Nanobody swaps against GldH

Target, gliding motility lipoprotein GldH from Phocaeicola paurosaccharolyticus: MKINSYIILLFTLSLASCQCNTKYHSYCSTSTGGWHKGDTLSYEIPSNLEKGEYIIEVGIRHSGIYKYKNIWIEVANNFTDSKKIKCDSIQLILADKEGNWLGKGISGLYQKDSLLTKKFTVTNSNKAKISVRHIMRDKNLPGIRDFGIKLIKVSN

Starting nanobody, numbered sequentially along the chain: EVQLVESGGGLVQPGGSLRLSCAASGYTFSTFAHGWYRQAPGKGREFVAAILVDGSTLYADSVKGRFTISRDNSKNTVYLQMNSLRAEDTAVYYCAAFLENWISTDYWGQGTQVTVSS

Predicted starting complex, target first:
């Protein structure tokens, strides 16, 4: 390999490490038998989260045994007051009208990433927390494996 | 059939400008939010900007003040004006459409390459 090729590779690796808009990114796993209605996934945000405006990107990993084309979830946060919970009900579309999975899949595990089209204002980052639970009618959702939360710093 | 077709990408020097366009068809344009994402080689897809149904706009902090998203509902077209371009803006830029009511991203374009190099 030429010396210029190594310089180019080092430069691209440096650029790949500069995703400074993402301030939090974590996945929680559901139970081995699926996502139970009483299983609230908890995401504890670092205490040094910058105040300001954020969008949330969610990720869901599921197997092909999941039986619906969609999933309803509740996302709860305390971003403006540590004692005050704000909730949003969100529908994620996992399959098209023909039943084809929309997520990227390898070996029967599909990941669908989705932008929540709402701005979330953080005015108090002390003990900031996001909680996620499914709000389908089923008690358990076999095939749901992991749920991820990404906070992206934004402005108008 | 839904289609989102990006155009306007290319090679530009640092500090330069480009305007991306995204022509949409196959759905009711005015009832969807629209956005731009980008993906550099070896990296995940990254949020850039969005314009909601009510016309309000959102930007990643790294592009705020340099990029402007806009739309023309009569032409079913979304735009991204990119000014003061930097090497770190080099990526494939994707247009996306989102059905509001907290529904996941449903439609994506094939992307247009933006390369910023001296």

All structures were predicted, and each effect came from comparing computed interfaces, not from measurement.

Mutant 1. Phenylalanine 98 to tryptophan, in CDR3. Phe98 had rested on target Leu115 and Thr117. The swap seemed to help predicted binding and became the baseline. Trp98 kept the same partners, probably covering them more fully with its larger ring.

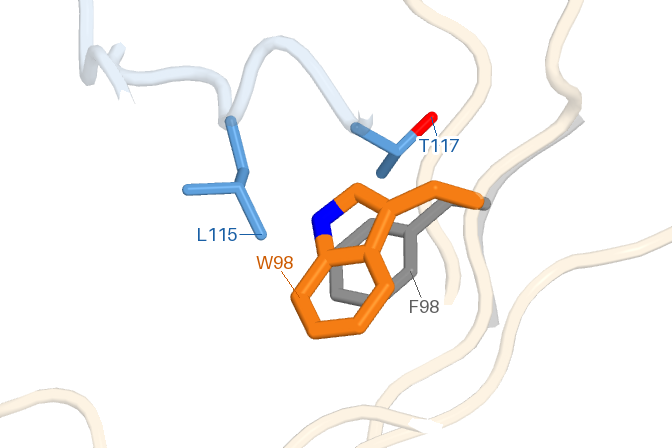
Phenylalanine 98 (gray) to tryptophan (orange), with target Leu115 and Thr117 (blue). Throughout, dashed lines are the polar contacts of just the one model drawn; only those that persist from model to model count as bonds in the text.

Mutant 2. Tyrosine 59 to phenylalanine, in CDR2. Tyr59 had paired backbones with target Ser155 and touched Asn156. This variant was predicted to bind less strongly than the baseline and was dropped. Phe59 kept both contacts, leaving the decline unexplained, though the site may prefer a polar tip.

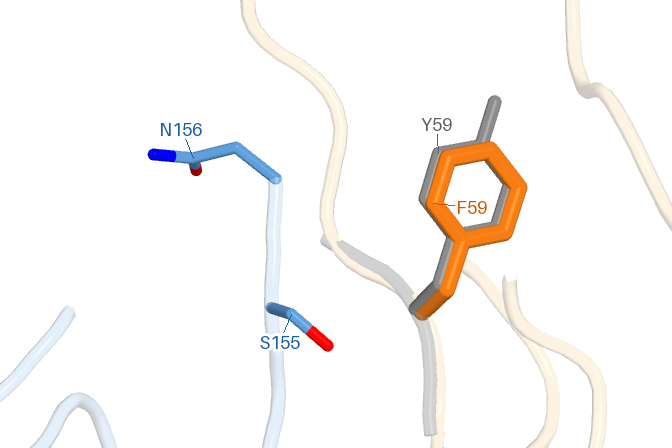
Tyrosine 59 to phenylalanine, with target Ser155 and Asn156.

Mutant 3. Aspartate 106 to asparagine, in CDR3. Asp106 had formed a salt bridge with target Lys112. Modelled binding went down, so aspartate stayed. Neutral Asn106 only grazed the target, and binder Tyr37 lost its hydrogen bond to target Glu57. Losing the charge pair was the likely cost.

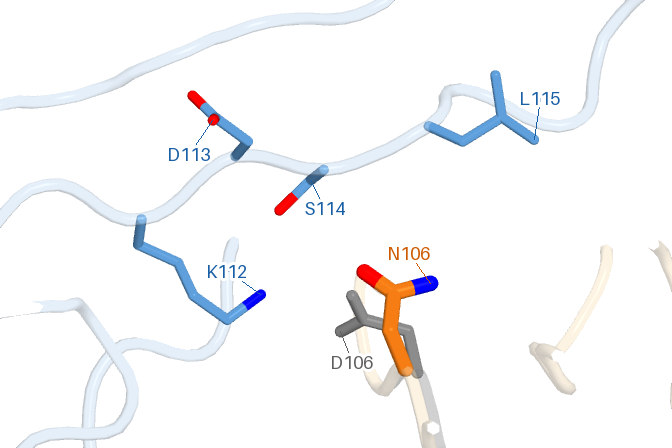
Aspartate 106 to asparagine, with target Lys112 through Leu115.

Mutant 4. Tyrosine 59 to arginine. The ring had lain against target Asn156. The swap appeared to help computed binding and was kept. Arg59 preserved the pairing with target Ser155 and hydrogen-bonded to the Asn156 backbone, while binder Asp61 gained bonds to the backbone of target Lys153 and Ser155. These plausibly outweighed binder Lys64 letting go of Asn156.

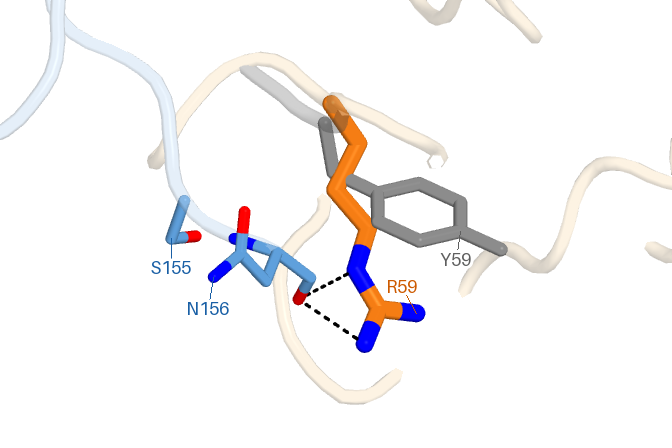
Tyrosine 59 to arginine, with target Ser155 and Asn156.

Mutant 5. Isoleucine 103 to leucine, in CDR3. Ile103 had leaned on target Ile93. The variant was predicted to bind far less strongly than the baseline and was discarded. Leu103 met target Gln91 instead, suggesting that the hydrophobic fit depended on where the side chain branched.

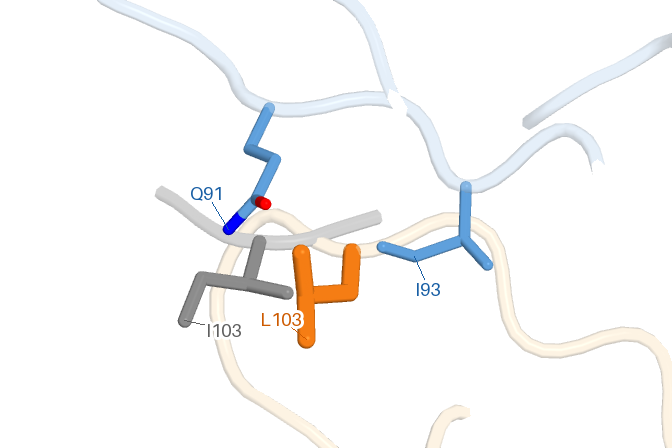
Isoleucine 103 to leucine, with target Gln91 and Ile93.

Mutant 6. Threonine 57 to asparagine in CDR2, with leucine 99 to histidine and asparagine 101 to tryptophan in CDR3. Thr57 had skimmed target Ser155 and Asn156, Leu99 had lacked a lasting partner, and Asn101 had brushed target Ile90 and Thr117. Predicted binding went up, and all three entered the baseline. Trp101 spread over target Asp88, Ile90, Thr117 and Lys118, while Asn57 and His99 gained nothing. The broad ring was the likeliest contributor, though it was not tested alone.

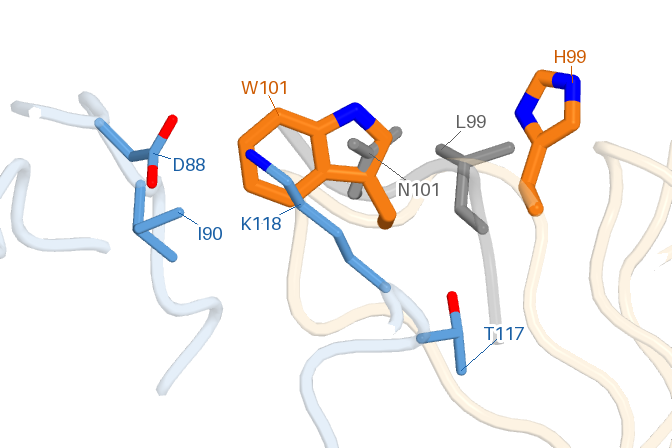
Asparagine 101 to tryptophan and leucine 99 to histidine, with target Asp88, Ile90, Thr117 and Lys118.

Mutant 7. Tryptophan 98 to histidine. Trp98 had covered target Leu115 and Thr117. The swap seemed to hurt modelled binding badly, so tryptophan stayed. His98 reached only Thr117, and binder Tyr37 lost its bond to target Glu57. A small polar ring probably left the hydrophobic Leu115 poorly covered.

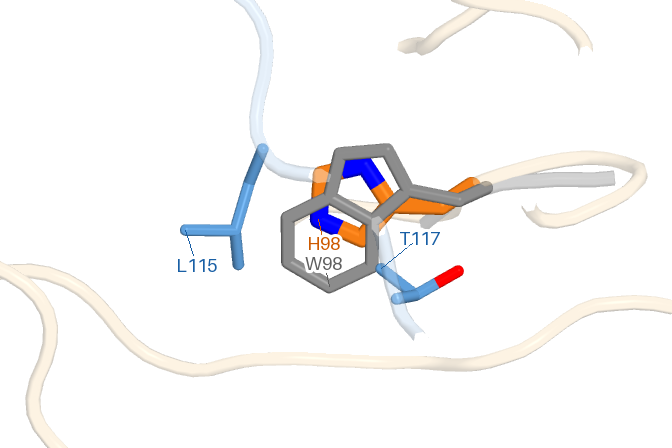
Tryptophan 98 to histidine, with target Leu115 and Thr117.

Mutant 8. Alanine 33 to glutamate in CDR1, with leucine 52 to isoleucine and leucine 58 to phenylalanine in CDR2. Ala33 had touched target Thr117, Leu52 target Thr117 through Lys119, and Leu58 target Lys119 and Val154. The variant was expected to bind far less strongly than the baseline and was dropped. Glu33 hydrogen-bonded to Thr117 and Phe58 added target Ile55, but Ile52 scarcely reached Thr117. That lost packing may have mattered, although the swaps were not separated.

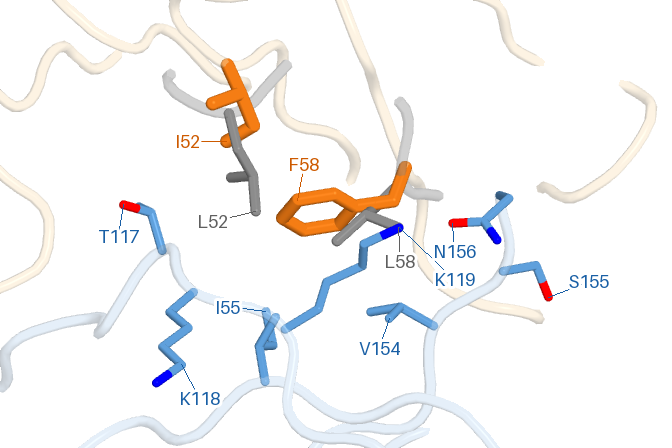
Leucine 58 to phenylalanine and leucine 52 to isoleucine, with target Ile55, Thr117 through Lys119, and Val154.

Mutant 9. Leucine 52 to asparagine. Leu52 had lain along target Thr117, Lys118 and Lys119. Computed binding fell sharply, and leucine stayed. Asn52 made only a hydrogen bond to Thr117, apparently a poor exchange for nonpolar packing along the lysines.

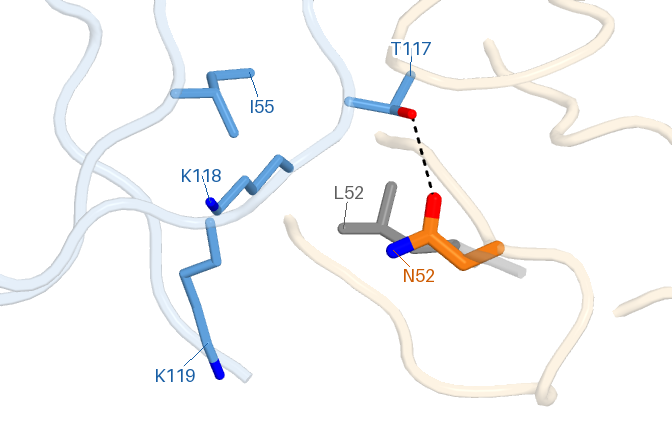
Leucine 52 to asparagine, with target Ile55 and Thr117 through Lys119.

Mutant 10. Serine 104 to methionine, in CDR3. Ser104 had paired backbones with target Gln91, touched Leu92 and hydrogen-bonded to the Ile93 backbone. The swap seemed to hurt predicted binding and was not kept. Met104 added target Val58, Ile90 and Ser114 through Leu116, but the Ile93 bond vanished, as did binder Ile103's contact there. The small hydroxyl side chain probably seated the loop better.

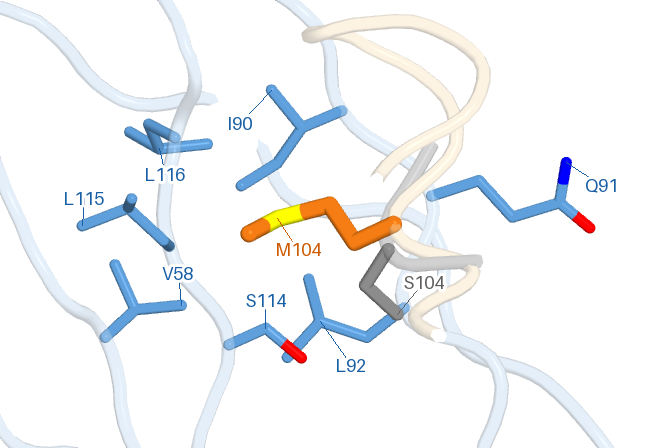
Serine 104 to methionine, with target Val58, Ile90 through Leu92, and Ser114 through Leu116.

Mutant 11. Arginine 59 to tyrosine, tryptophan 101 to asparagine and tryptophan 102 to threonine. Arg59 had bonded to target Ser155 and Asn156, Trp101 had covered the patch around target Ile90, and CDR3's Trp102 had met target Trp72 while pairing backbones with Gln91. The variant was predicted to bind far less strongly, so the baseline stood. Tyr59 lost the Asn156 bond and Asn101 made only glancing contact, while Thr102 kept its partners and added target Ser89. Undoing earlier swaps probably contributed, but each one's share was unresolved.

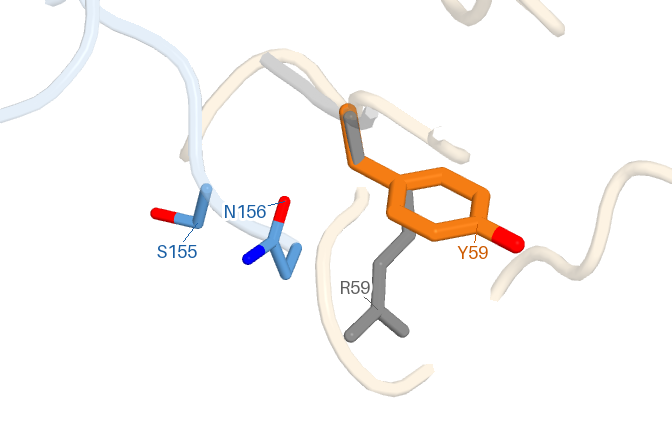
Arginine 59 to tyrosine, with target Ser155 and Asn156.

Mutant 12. Leucine 58 to tyrosine. Leu58 had touched target Lys119 and Val154. Modelled binding stayed about level, and leucine was retained. Tyr58 added target Ile55 and a hydrogen bond to the Thr117 backbone, but binder Ala33 and Leu52 lost packing nearby, perhaps cancelling the gain.

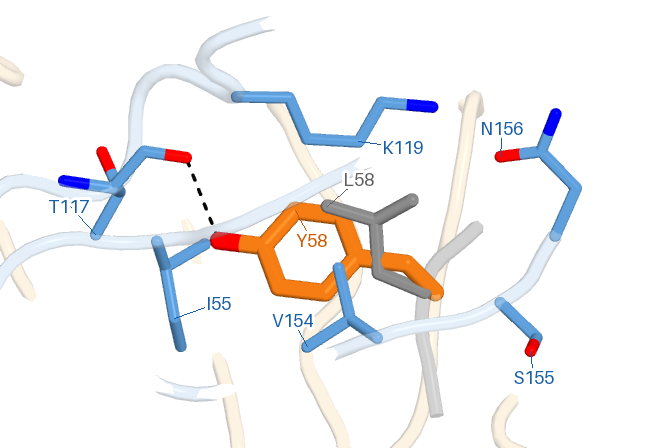
Leucine 58 to tyrosine, with target Ile55, Thr117, Lys119 and Val154.

Mutant 13. Leucine 58 to tryptophan, tryptophan 102 to leucine and aspartate 106 to glutamate. Leu58 had met target Lys119 and Val154, Trp102 target Trp72 and Gln91, and Asp106 target Lys112. Together the swaps appeared to hurt computed binding greatly and were discarded. Trp58 added target Ile55 and Glu106 kept the salt bridge. Leu102 lost Trp72 and the Gln91 backbone pairing, a plausible but unisolated cause.

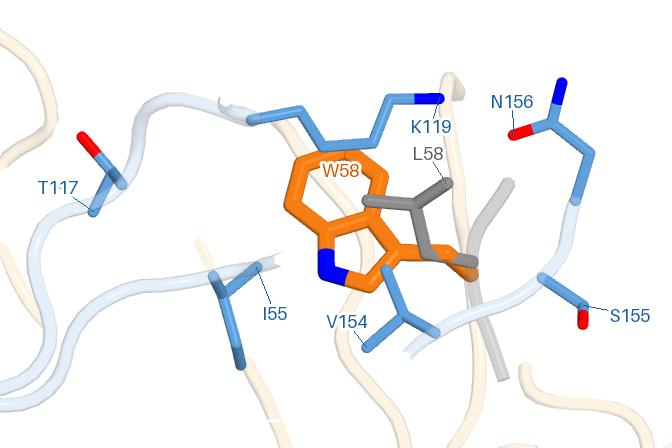
Leucine 58 to tryptophan, with target Ile55, Lys119 and Val154.

Mutant 14. Tryptophan 102 to valine. Trp102 had rested against target Trp72 and paired with Gln91. This variant was predicted to bind less strongly than the baseline and was dropped. Val102 merely grazed Gln91, and binder Trp101 lost target Thr117. The large ring may have helped hold CDR3 along the target strand, although threonine had also preserved that pairing.

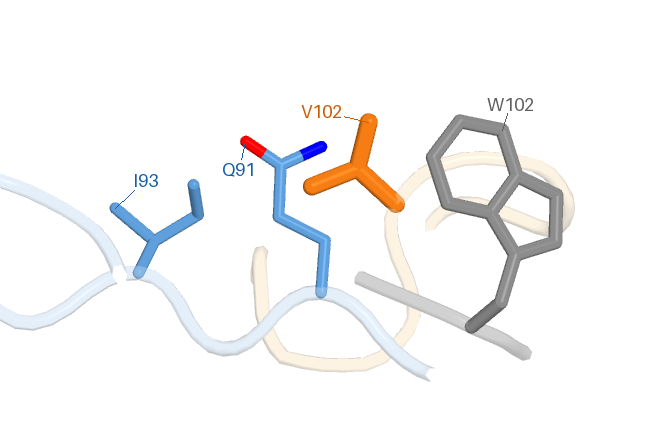
Tryptophan 102 to valine, with target Gln91 and Ile93 and the old binder overlaid on the new pose.

Mutant 15. Leucine 58 to valine, arginine 59 to tyrosine and tryptophan 102 to serine. Leu58 had touched target Lys119 and Val154, Arg59 target Ser155 and Asn156, and Trp102 target Trp72 and Gln91. Predicted binding dropped steeply, and the baseline stood. The nanobody shifted: Val58 lay on target Ile55, Ile152 and Val154, Tyr59's backbone bonded to target Asn21, and Ser102 lost the Gln91 pairing. Changing CDR2 and CDR3 anchors together probably unseated it, with no single swap clearly responsible.

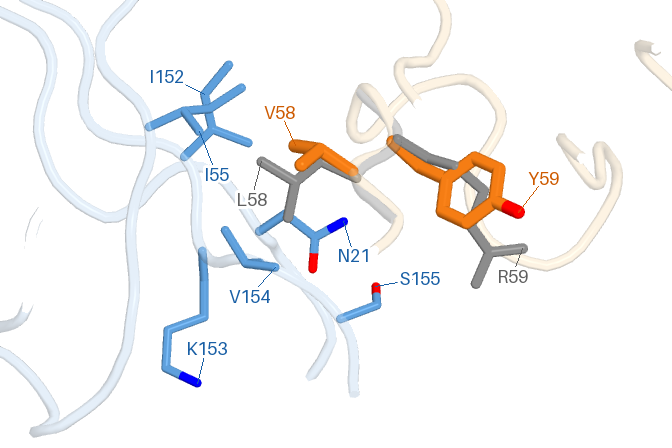
Leucine 58 to valine and arginine 59 to tyrosine, with target Asn21, Ile55 and Ile152 through Ser155, and the old binder overlaid on the new pose.

The best design was mutant 6, carrying Asn57, Arg59, Trp98, His99 and Trp101. Its interface was confidently modelled, and its predicted binding far exceeded the starting nanobody's.

Final sequence: EVQLVESGGGLVQPGGSLRLSCAASGYTFSTFAHGWYRQAPGKGREFVAAILVDGSNLRADSVKGRFTISRDNSKNTVYLQMNSLRAEDTAVYYCAAWHEWWISTDYWGQGTQVTVSS

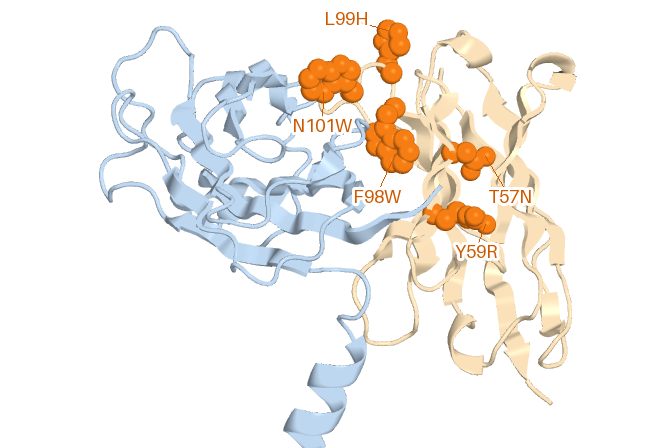
The final complex, with the target pale blue, the binder pale orange and the changed side chains as orange spheres.

The predictions favored a binder that paired its backbone with the target's strands at Gln91 and at Lys153 and Ser155, and covered the surface from target Leu115 to Lys119. In CDR3 they favored tryptophan at 98, 102 and probably 101, isoleucine's branching at 103, a small hydrogen-bonding serine at 104, and a negative charge at 106 facing target Lys112. In CDR2 they favored nonpolar leucine at 52 and arginine at 59, while 58 accepted leucine or tyrosine. Binder framework residues Tyr37, Phe47 and Asp61 also made contact but were never varied. The predictions argued against small polar replacements at binder positions 52 and 98, phenylalanine at 59, shrinking 102, leucine at 103, neutralizing 106, and trading the hydrogen bond at 104 for bulk.